The target was the response regulator receiver domain protein from Planctomycetes bacterium Pan216.

Target sequence: MSHWILVVDHQPRSRHLLREELERDFHVVAPESGRAARRLLEDMIFDLAIIDMRLPDVNVPEWLDDIGDHTAFFALADEGELVSASHILLDALHYGAERVFEKNVPAHYILDSVRAYFESDCFADRQACRKVPMRFVQKHAACV

Starting nanobody binder, numbered sequentially: EVQLVESGGGLVQAGGSLRLSCVASGIEIQYVLMAWYRQPPGNERDWVATILGSATLYADSVKGRFTVSRDNAKNTLYLQMNSLEPEDTATYYCWDNANNIWGQGTLVTVSS

The two are predicted to dock like this:
């Protein structure tokens, strides 16, 4: 009955905190790298992936283009010096992220959003009516 | 339970200004991505502006004329619309990405 979540975050502290928050309600697998996460996706089915957009060992946009239709995902990003978190997270919506968060938000916001997602008609039916032509909302108009 | 309520729409002459508000309950909007969209009569819903943390982003069609902001103490998202054009006529919606919740919308009509 419990859902399976893949948490992909190379930073040990944030990965540990998020796993601990989610493990109370869900089955969580939290590999240490994007390459390890990619291998897990070959072997396992996850109901949701939560992915740090700033992984050092994979090209995240390219990877998400490969898996976006197969595995629902939330995107996380820190502020960066060259590209802002807002920019990266808007791109993630374009690649099909269901939800986006800056990594420094209180973890319960992510947990609550995960619970809402698993209870939503969107999770049960991943087909969404396209309501806007823009790059980051094409999947959300029919949910709610 | 998250709810979003837009207000501030109305009839305005071209070149005029309006400020839209979106009052949120059930979530602290400072921690989530919030956006404004608009739906022109007979058309699809178009993205207008996004706010996440301290960062903002705008559609090219409104850049320089519209400003998104929020008041965290009032848990309210704003859209300041200046130099309005008839093409800005639409129902404006606020959106909470974290819960995928939309408000009911507020109609803006810009007359020439």
């Amino acid at each position: 009955m419990s859902h399976w979540i893949l948490v992909v975050d190379h930073q040990p502290r944030s990965r540990h905190l998020l796993r601990e928050e989610l493990e109370r309600d869900f089955h969580v697998v939290a590999p240490e790298s994007g390459r390890a996460a990619r291998r897990l996706l070959e072997d396992m089915i996850f109901d949701l992936a939560i992915i740090d957009m700033r992984l050092p060992d994979v090209n995240v946009p390219e990877w998400l283009d490969d898996i976006g239709d197969h595995t629902a995902f939330f995107a996380l990003a820190d502020e960066g010096e060259l590209v802002s978190a807002s920019h990266i997270l808007l791109d993630a919506l374009h690649y099909g992220a269901e939800r986006v968060f800056e990594k420094n938000v209180p973890a319960h916001y992510i947990l609550d959003s995960v619970r809402a997602y698993f209870e939503s008609d969107c999770f049960a039916d991943r087909q969404a009516c396209r309501k806007v032509p823009m790059r980051f909302v094409q999947k959300h108009a029919a949910c709610v | 339970e998250v709810q979003l309520v837009e207000s501030g729409g109305g009839l305005v002459q071209a070149g005029g200004s309006l400020r839209l508000s979106c009052v949120a309950s059930g979530i602290e909007i400072q921690y989530v991505l919030m956006a404004w969209y608009r739906q022109p009569p007979g058309n699809e819903r178009d993205w207008v502006a996004t706010i996440l943390g301290s960062a903002t982003l705008y559609a090219d069609s409104v850049k320089g004329r519209f400003t998104v902001s929020r008041d965290n103490a009032k848990n309210t998202l704003y859209l300041q619309m200046n130099s309005l054009e008839p093409e800005d006529t639409a129902t404006y919606y606020c959106w909470d990405n974290a819960n995928n919740i939309w408000g009911q919308g507020t109609l803006v009509t810009v007359s020439s």

All structures and binding effects described here were computed, not measured, and may be mistaken.

Following p.Ala98Pro in CDR3, the binder was predicted to bind more weakly than the parent sequence, the best design so far. Like alanine, proline packed against target Phe101 and formed backbone hydrogen bonds to Arg99 and Ser113. These contacts did not explain the decline, although the rigid ring may have strained the loop.

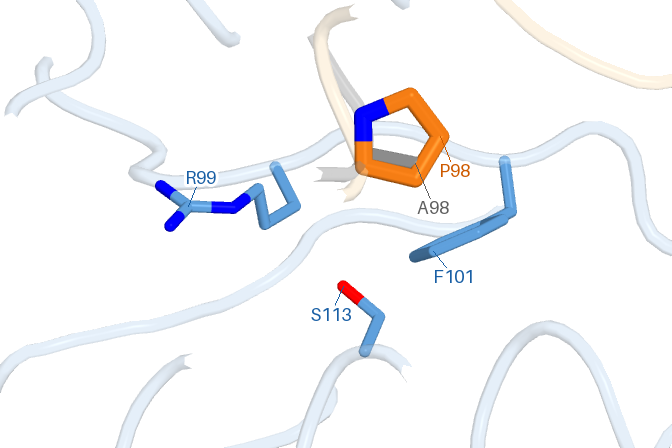
Binder p.Ala98Pro with target Arg99, Phe101 and Ser113; close-ups show old side chains in gray, new ones in orange and target residues in blue. Only one of the repeated predictions is pictured each time, with dashes for its possible hydrogen bonds; the text counts only contacts that most of the models share.

For p.Leu57Trp in CDR2, predicted binding deteriorated. Leucine had rested on target Leu90, and tryptophan extended to Ser86 and His87 as well, while binder Thr50 lost contact with Leu90. The bulky ring touched more of this helix but perhaps fitted it less well.

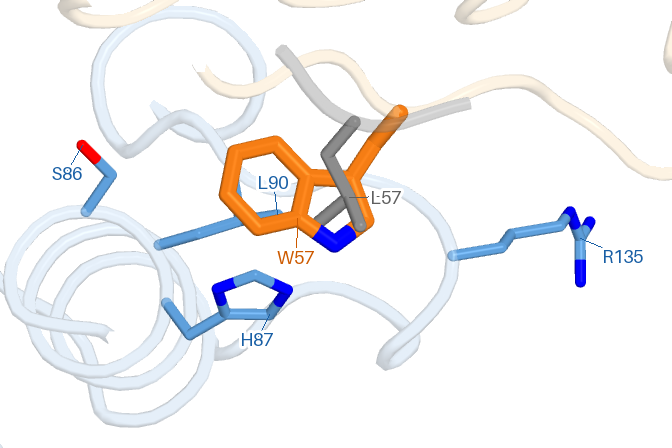
Binder p.Leu57Trp with target Ser86, His87 and Leu90.

The binder bearing p.Leu52Ala in CDR2 fell far below the parent sequence in the predictions. Leu52 had packed against target Leu89 and Glu102, and with alanine no reliable binding arrangement emerged. A methyl group was probably too small to replace that nonpolar surface.

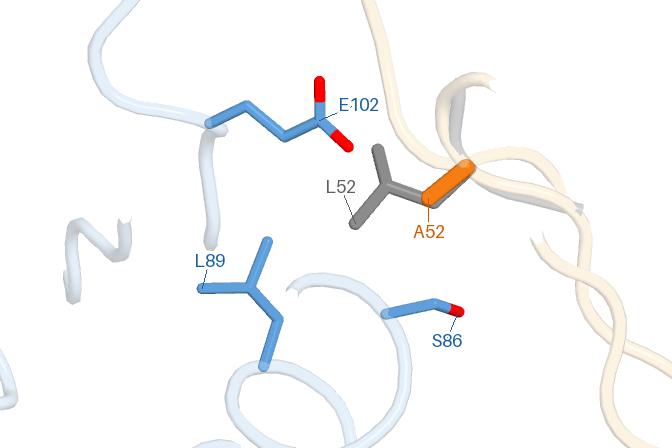
Binder p.Leu52Ala with target Ser86, Leu89 and Glu102.

Following p.Asn99Ser in CDR3, the modelled complex was about equally stable. Asparagine had only grazed target Arg99 and Ala116, and serine grazed just Arg99. Neither small polar residue appeared to contribute much, and the parent sequence was retained.

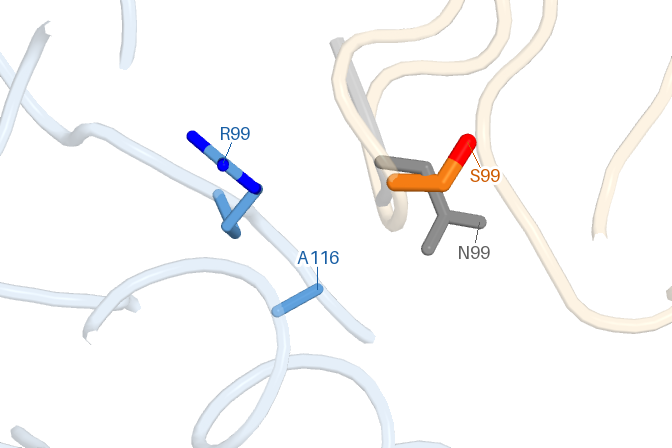
Binder p.Asn99Ser with target Arg99 and Ala116.

Predicted binding after p.Gly53Glu in CDR2 and p.Asn97Trp in CDR3 was much weaker, and the binder could not be placed with confidence. Gly53 had lain at the edge of target Glu102. Asn97 had packed on target Arg99, hydrogen-bonded to it through its own backbone, and bonded to the backbone of Glu98 and Val100. Charge repulsion at position 53 and crowding at 97 were both plausible but could not be separated.

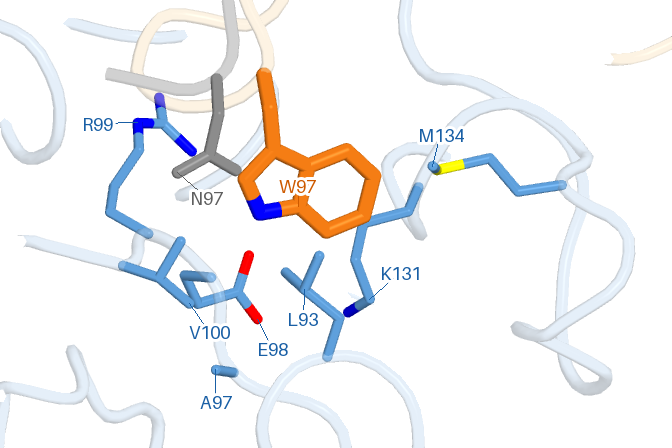
Binder p.Asn97Trp with target Leu93, Glu98, Arg99 and Val100.

Following p.Tyr31Thr in CDR1 and p.Gly53His in CDR2, the binder was expected to bind far more weakly. Tyr31 had covered target Val105, Pro106 and Tyr109, and the variant yielded no dependable complex. Either the missing aromatic ring or the added bulk near target Glu102 could have been responsible.

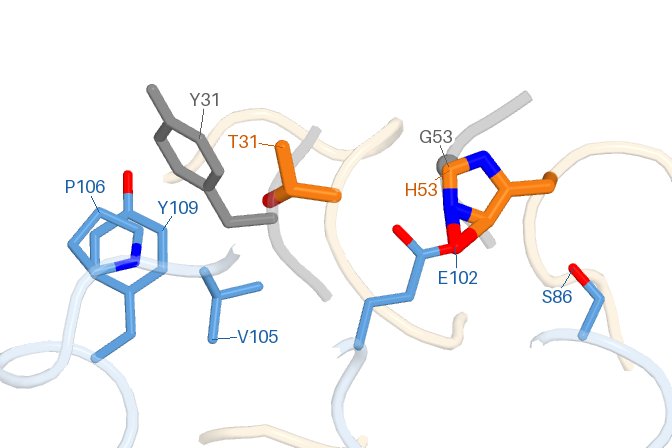
Binder p.Tyr31Thr and p.Gly53His with target Glu102, Val105, Pro106 and Tyr109.

For p.Glu28Gln in CDR1 and p.Trp95Met in CDR3, computed binding was essentially unchanged. Gln28 kept the backbone hydrogen bond to target Tyr109, and methionine, like tryptophan, only brushed target His140. Binder Ala55 gained packing on target Ser86, while binder Thr50 left Leu90, Leu52 left Glu102, and Asn97 lost its bond to the Glu98 backbone. Neither edit was kept.

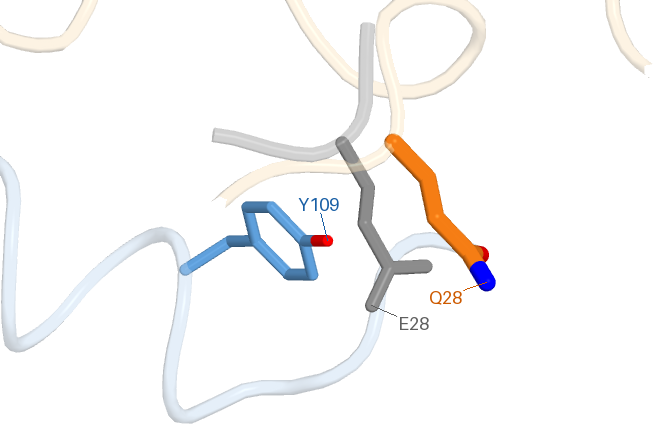
Binder p.Glu28Gln with target Tyr109.

The binder bearing p.Ile27Val in CDR1 was predicted to perform like the parent sequence, which was retained. Isoleucine had packed on target Tyr109, whereas the shorter valine scarcely reached it, suggesting that this contact mattered little.

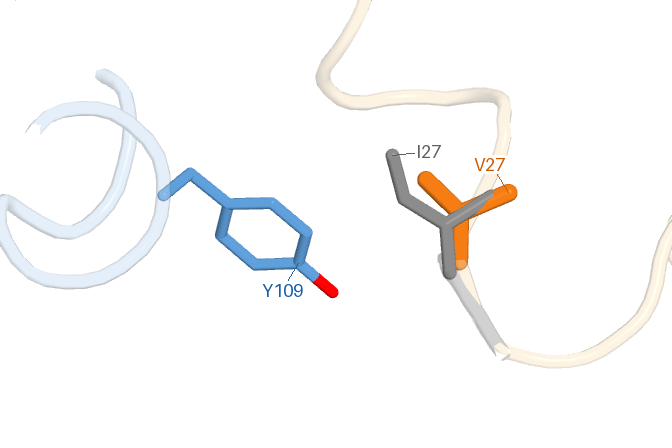
Binder p.Ile27Val with target Tyr109.

Following p.Ala98Asp, the modelled complex was far less stable, with no well-defined arrangement. Alanine had sat against target Phe101, its backbone bonded to Arg99 and Ser113. Burying a carboxylate there was probably costly, and the results for aspartate and proline together suggested a snug site suited to alanine.

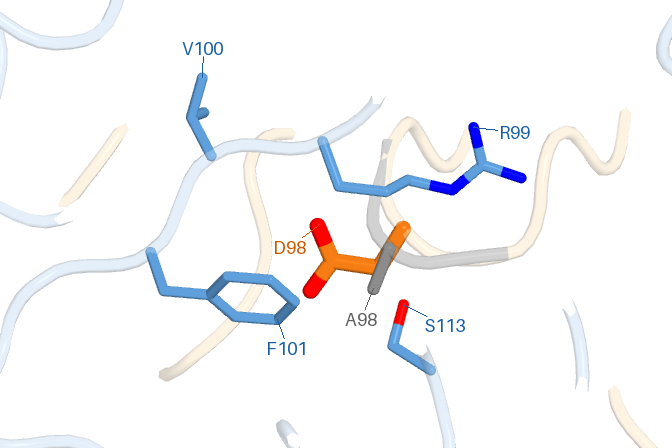
Binder p.Ala98Asp with target Arg99, Val100, Phe101 and Ser113.

Predicted binding after p.Tyr31Thr alone was much weaker, again without a reliable placement. This edit therefore sufficed to produce a loss like that of the earlier pair. Threonine presumably could not span target Val105, Pro106 and Tyr109 as the tyrosine ring had.

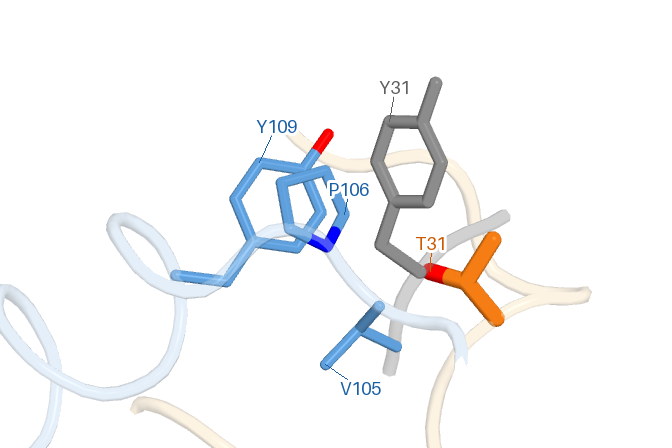
Binder p.Tyr31Thr with target Val105, Pro106 and Tyr109.

Following p.Leu33Tyr in CDR1, the binder was predicted to bind far more weakly. Leucine had packed on target Val100, but the tyrosine variant gave no trustworthy complex. Its larger, hydroxyl-bearing ring may not have fitted this aliphatic surface.

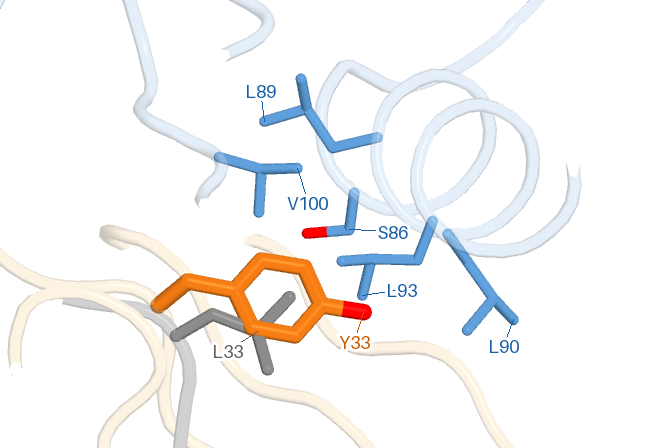
Binder p.Leu33Tyr with target Leu89, Leu90, Leu93 and Val100.

For p.Asn99Met, predicted binding improved. Where asparagine had made only glancing contacts, methionine packed on target Asp112 and Ala116. The binder shifted, and its Thr50 lost contact with target Leu90. A long, flexible, nonpolar side chain apparently reached a helix surface that asparagine and serine could not exploit. This variant became the parent sequence.

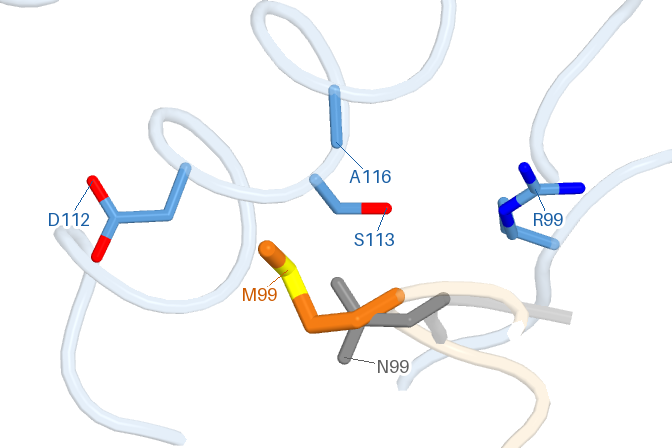
Binder p.Asn99Met with target Arg99, Asp112, Ser113 and Ala116.

The binder bearing p.Tyr31His and, in CDR3, p.Asn100Tyr underperformed the new parent sequence in the predictions. Histidine preserved packing on target Val105, Pro106 and Tyr109. Asn100 had hardly touched target Arg99, whereas Tyr100 packed on Arg99, Cys122 and Cys129, and the binder moved. The added contacts did not explain the decline, which could not be assigned to either edit.

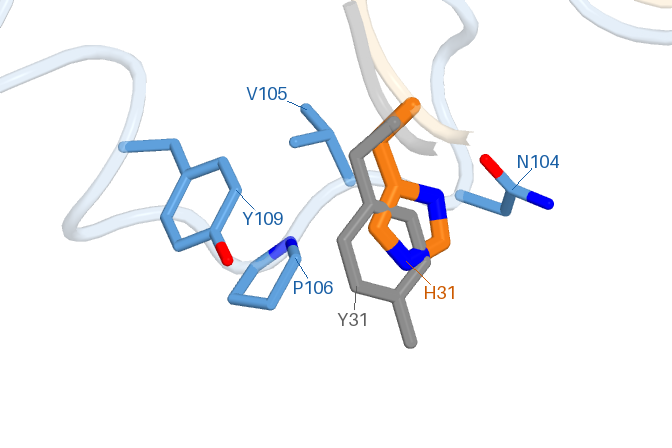
Binder p.Tyr31His with target Val105, Pro106 and Tyr109.

Following p.Asn97Gly, the computed complex was much less stable. Of asparagine's interactions with target Glu98, Arg99 and Val100, glycine offered only a backbone-to-backbone hydrogen bond with Val100. The binder shifted, and its Leu33 lost the contact with target Leu93 present in the parent sequence. The side-chain amide thus appeared to anchor CDR3 to the target backbone.

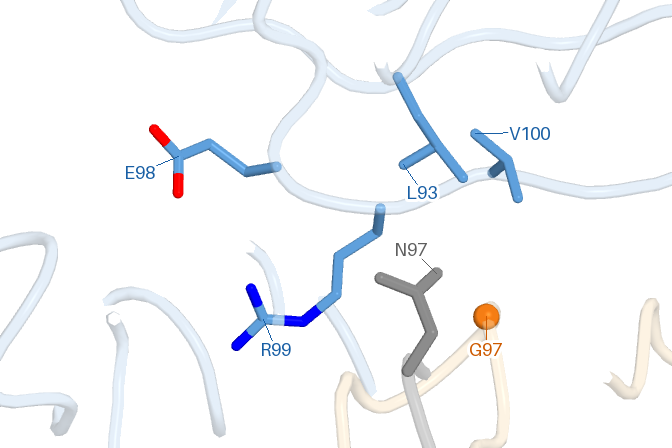
Binder p.Asn97Gly with target Leu93, Glu98, Arg99 and Val100.

Predicted binding after p.Glu28Asp and p.Val32Ile, both in CDR1, was about the same. Asp28 retained the backbone hydrogen bond to target Tyr109, and Ile32 packed on that ring as valine had, although binder Leu57 lost contact with target Leu90. These conservative edits were not carried forward.

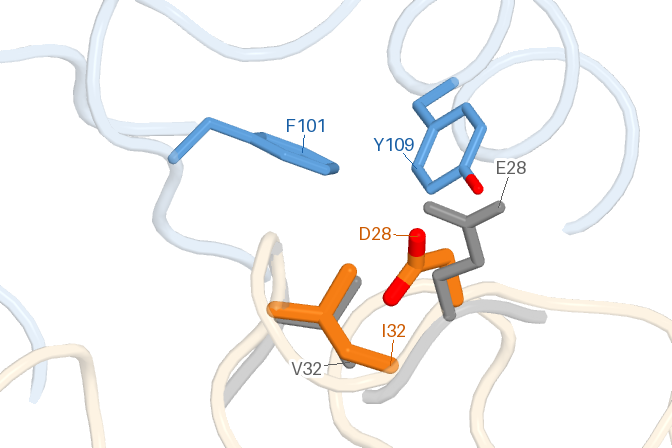
Binder p.Glu28Asp and p.Val32Ile with target Phe101 and Tyr109.

Following p.Leu33Gln, the binder was expected to bind far more weakly and had no convincing position on the target. Leucine had packed against target Leu93 and Val100, which offer a polar amide little compensation for lost water. Together with the tyrosine result, this suggested a need for a medium-sized aliphatic residue.

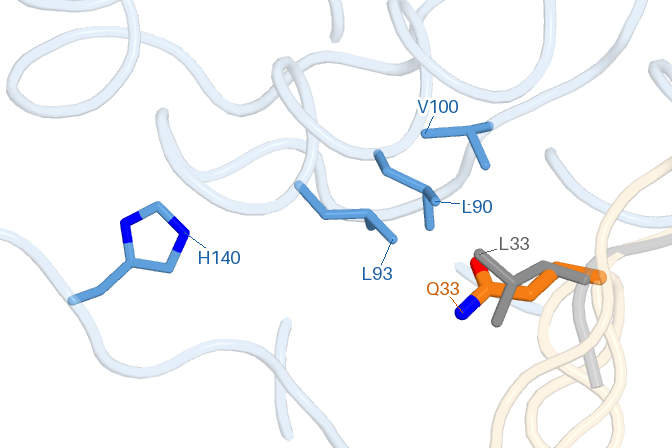
Binder p.Leu33Gln with target Leu90, Leu93 and Val100.

For p.Glu28Pro in CDR1 and p.Thr56Ile in CDR2, predicted binding improved. Proline packed on target Tyr109 in place of the backbone hydrogen bond, while neither residue at position 56 made a lasting target contact. The binder shifted: its Tyr31 left target Tyr109, packed on Glu102 and Asn104, and formed a backbone-to-backbone hydrogen bond with Glu102, while its Leu33 left Leu93. Proline may have favorably reshaped CDR1, but neither edit was tested alone. Both entered the parent sequence.

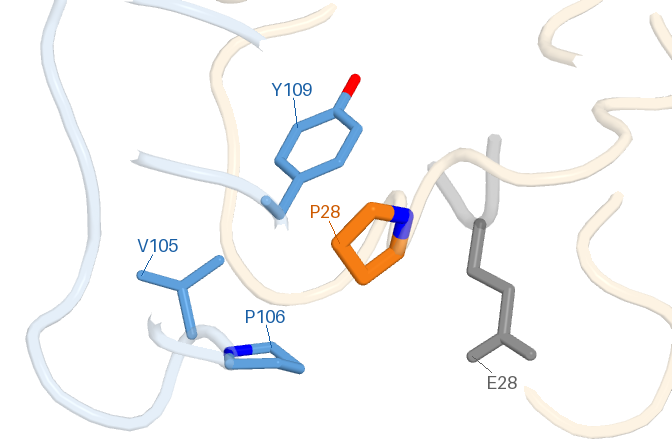
Binder p.Glu28Pro with target Val105, Pro106 and Tyr109.

The binder bearing p.Asn97Gln was predicted to outperform the parent sequence. Glutamine reproduced asparagine's hydrogen bonds and packing along target Glu98, Arg99 and Val100, and binder Leu52 gained packing on Val100. The extra methylene may have let the amide meet the target backbone with better geometry. The edit was kept.

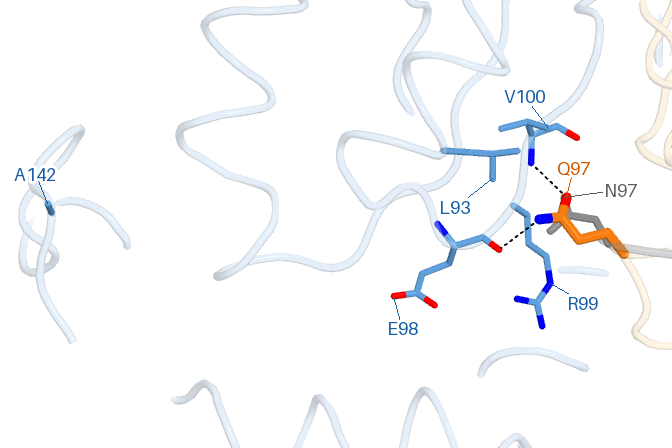
Binder p.Asn97Gln with target Glu98, Arg99 and Val100.

This last variant was the best overall, combining p.Glu28Pro, p.Thr56Ile, p.Asn97Gln and p.Asn99Met. Its predicted binding was far stronger than that of the starting binder, and its interface was modelled with confidence.

Final sequence: EVQLVESGGGLVQAGGSLRLSCVASGIPIQYVLMAWYRQPPGNERDWVATILGSAILYADSVKGRFTVSRDNAKNTLYLQMNSLEPEDTATYYCWDQAMNIWGQGTLVTVSS

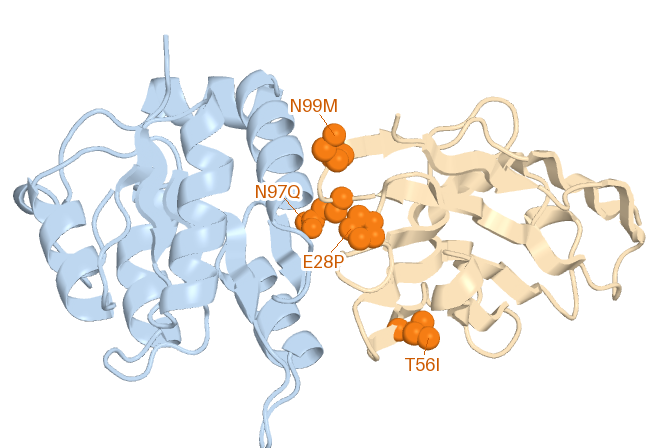
The final complex, with the target in pale blue, the binder in pale orange and side chains differing from the start as orange spheres.

In CDR3, the predictions favored an amide at binder position 97, preferably glutamine, to bond to the backbone of target Glu98 and Val100. They also favored alanine at 98 against target Phe101, and methionine at 99 along target Tyr109, Asp112, Ser113 and Ala116. In CDR1, they favored tyrosine at 31 against target Glu102, Asn104 and Val105, and leucine at 33 on Val100. Proline at 28, on target Pro106 and Tyr109, was supported only in combination with binder Ile56. In CDR2, leucines at 52 and 57 suited the nonpolar surface around target Leu89 and Leu90.

The predictions disfavored truncating binder residues 31, 52 or 97, placing glutamine or tyrosine at 33, tryptophan at 57, and proline or aspartate at 98. Overall, they favored closely fitted nonpolar side chains around a hydrogen-bonded CDR3 anchor, and additional contacts alone did not ensure stronger predicted binding.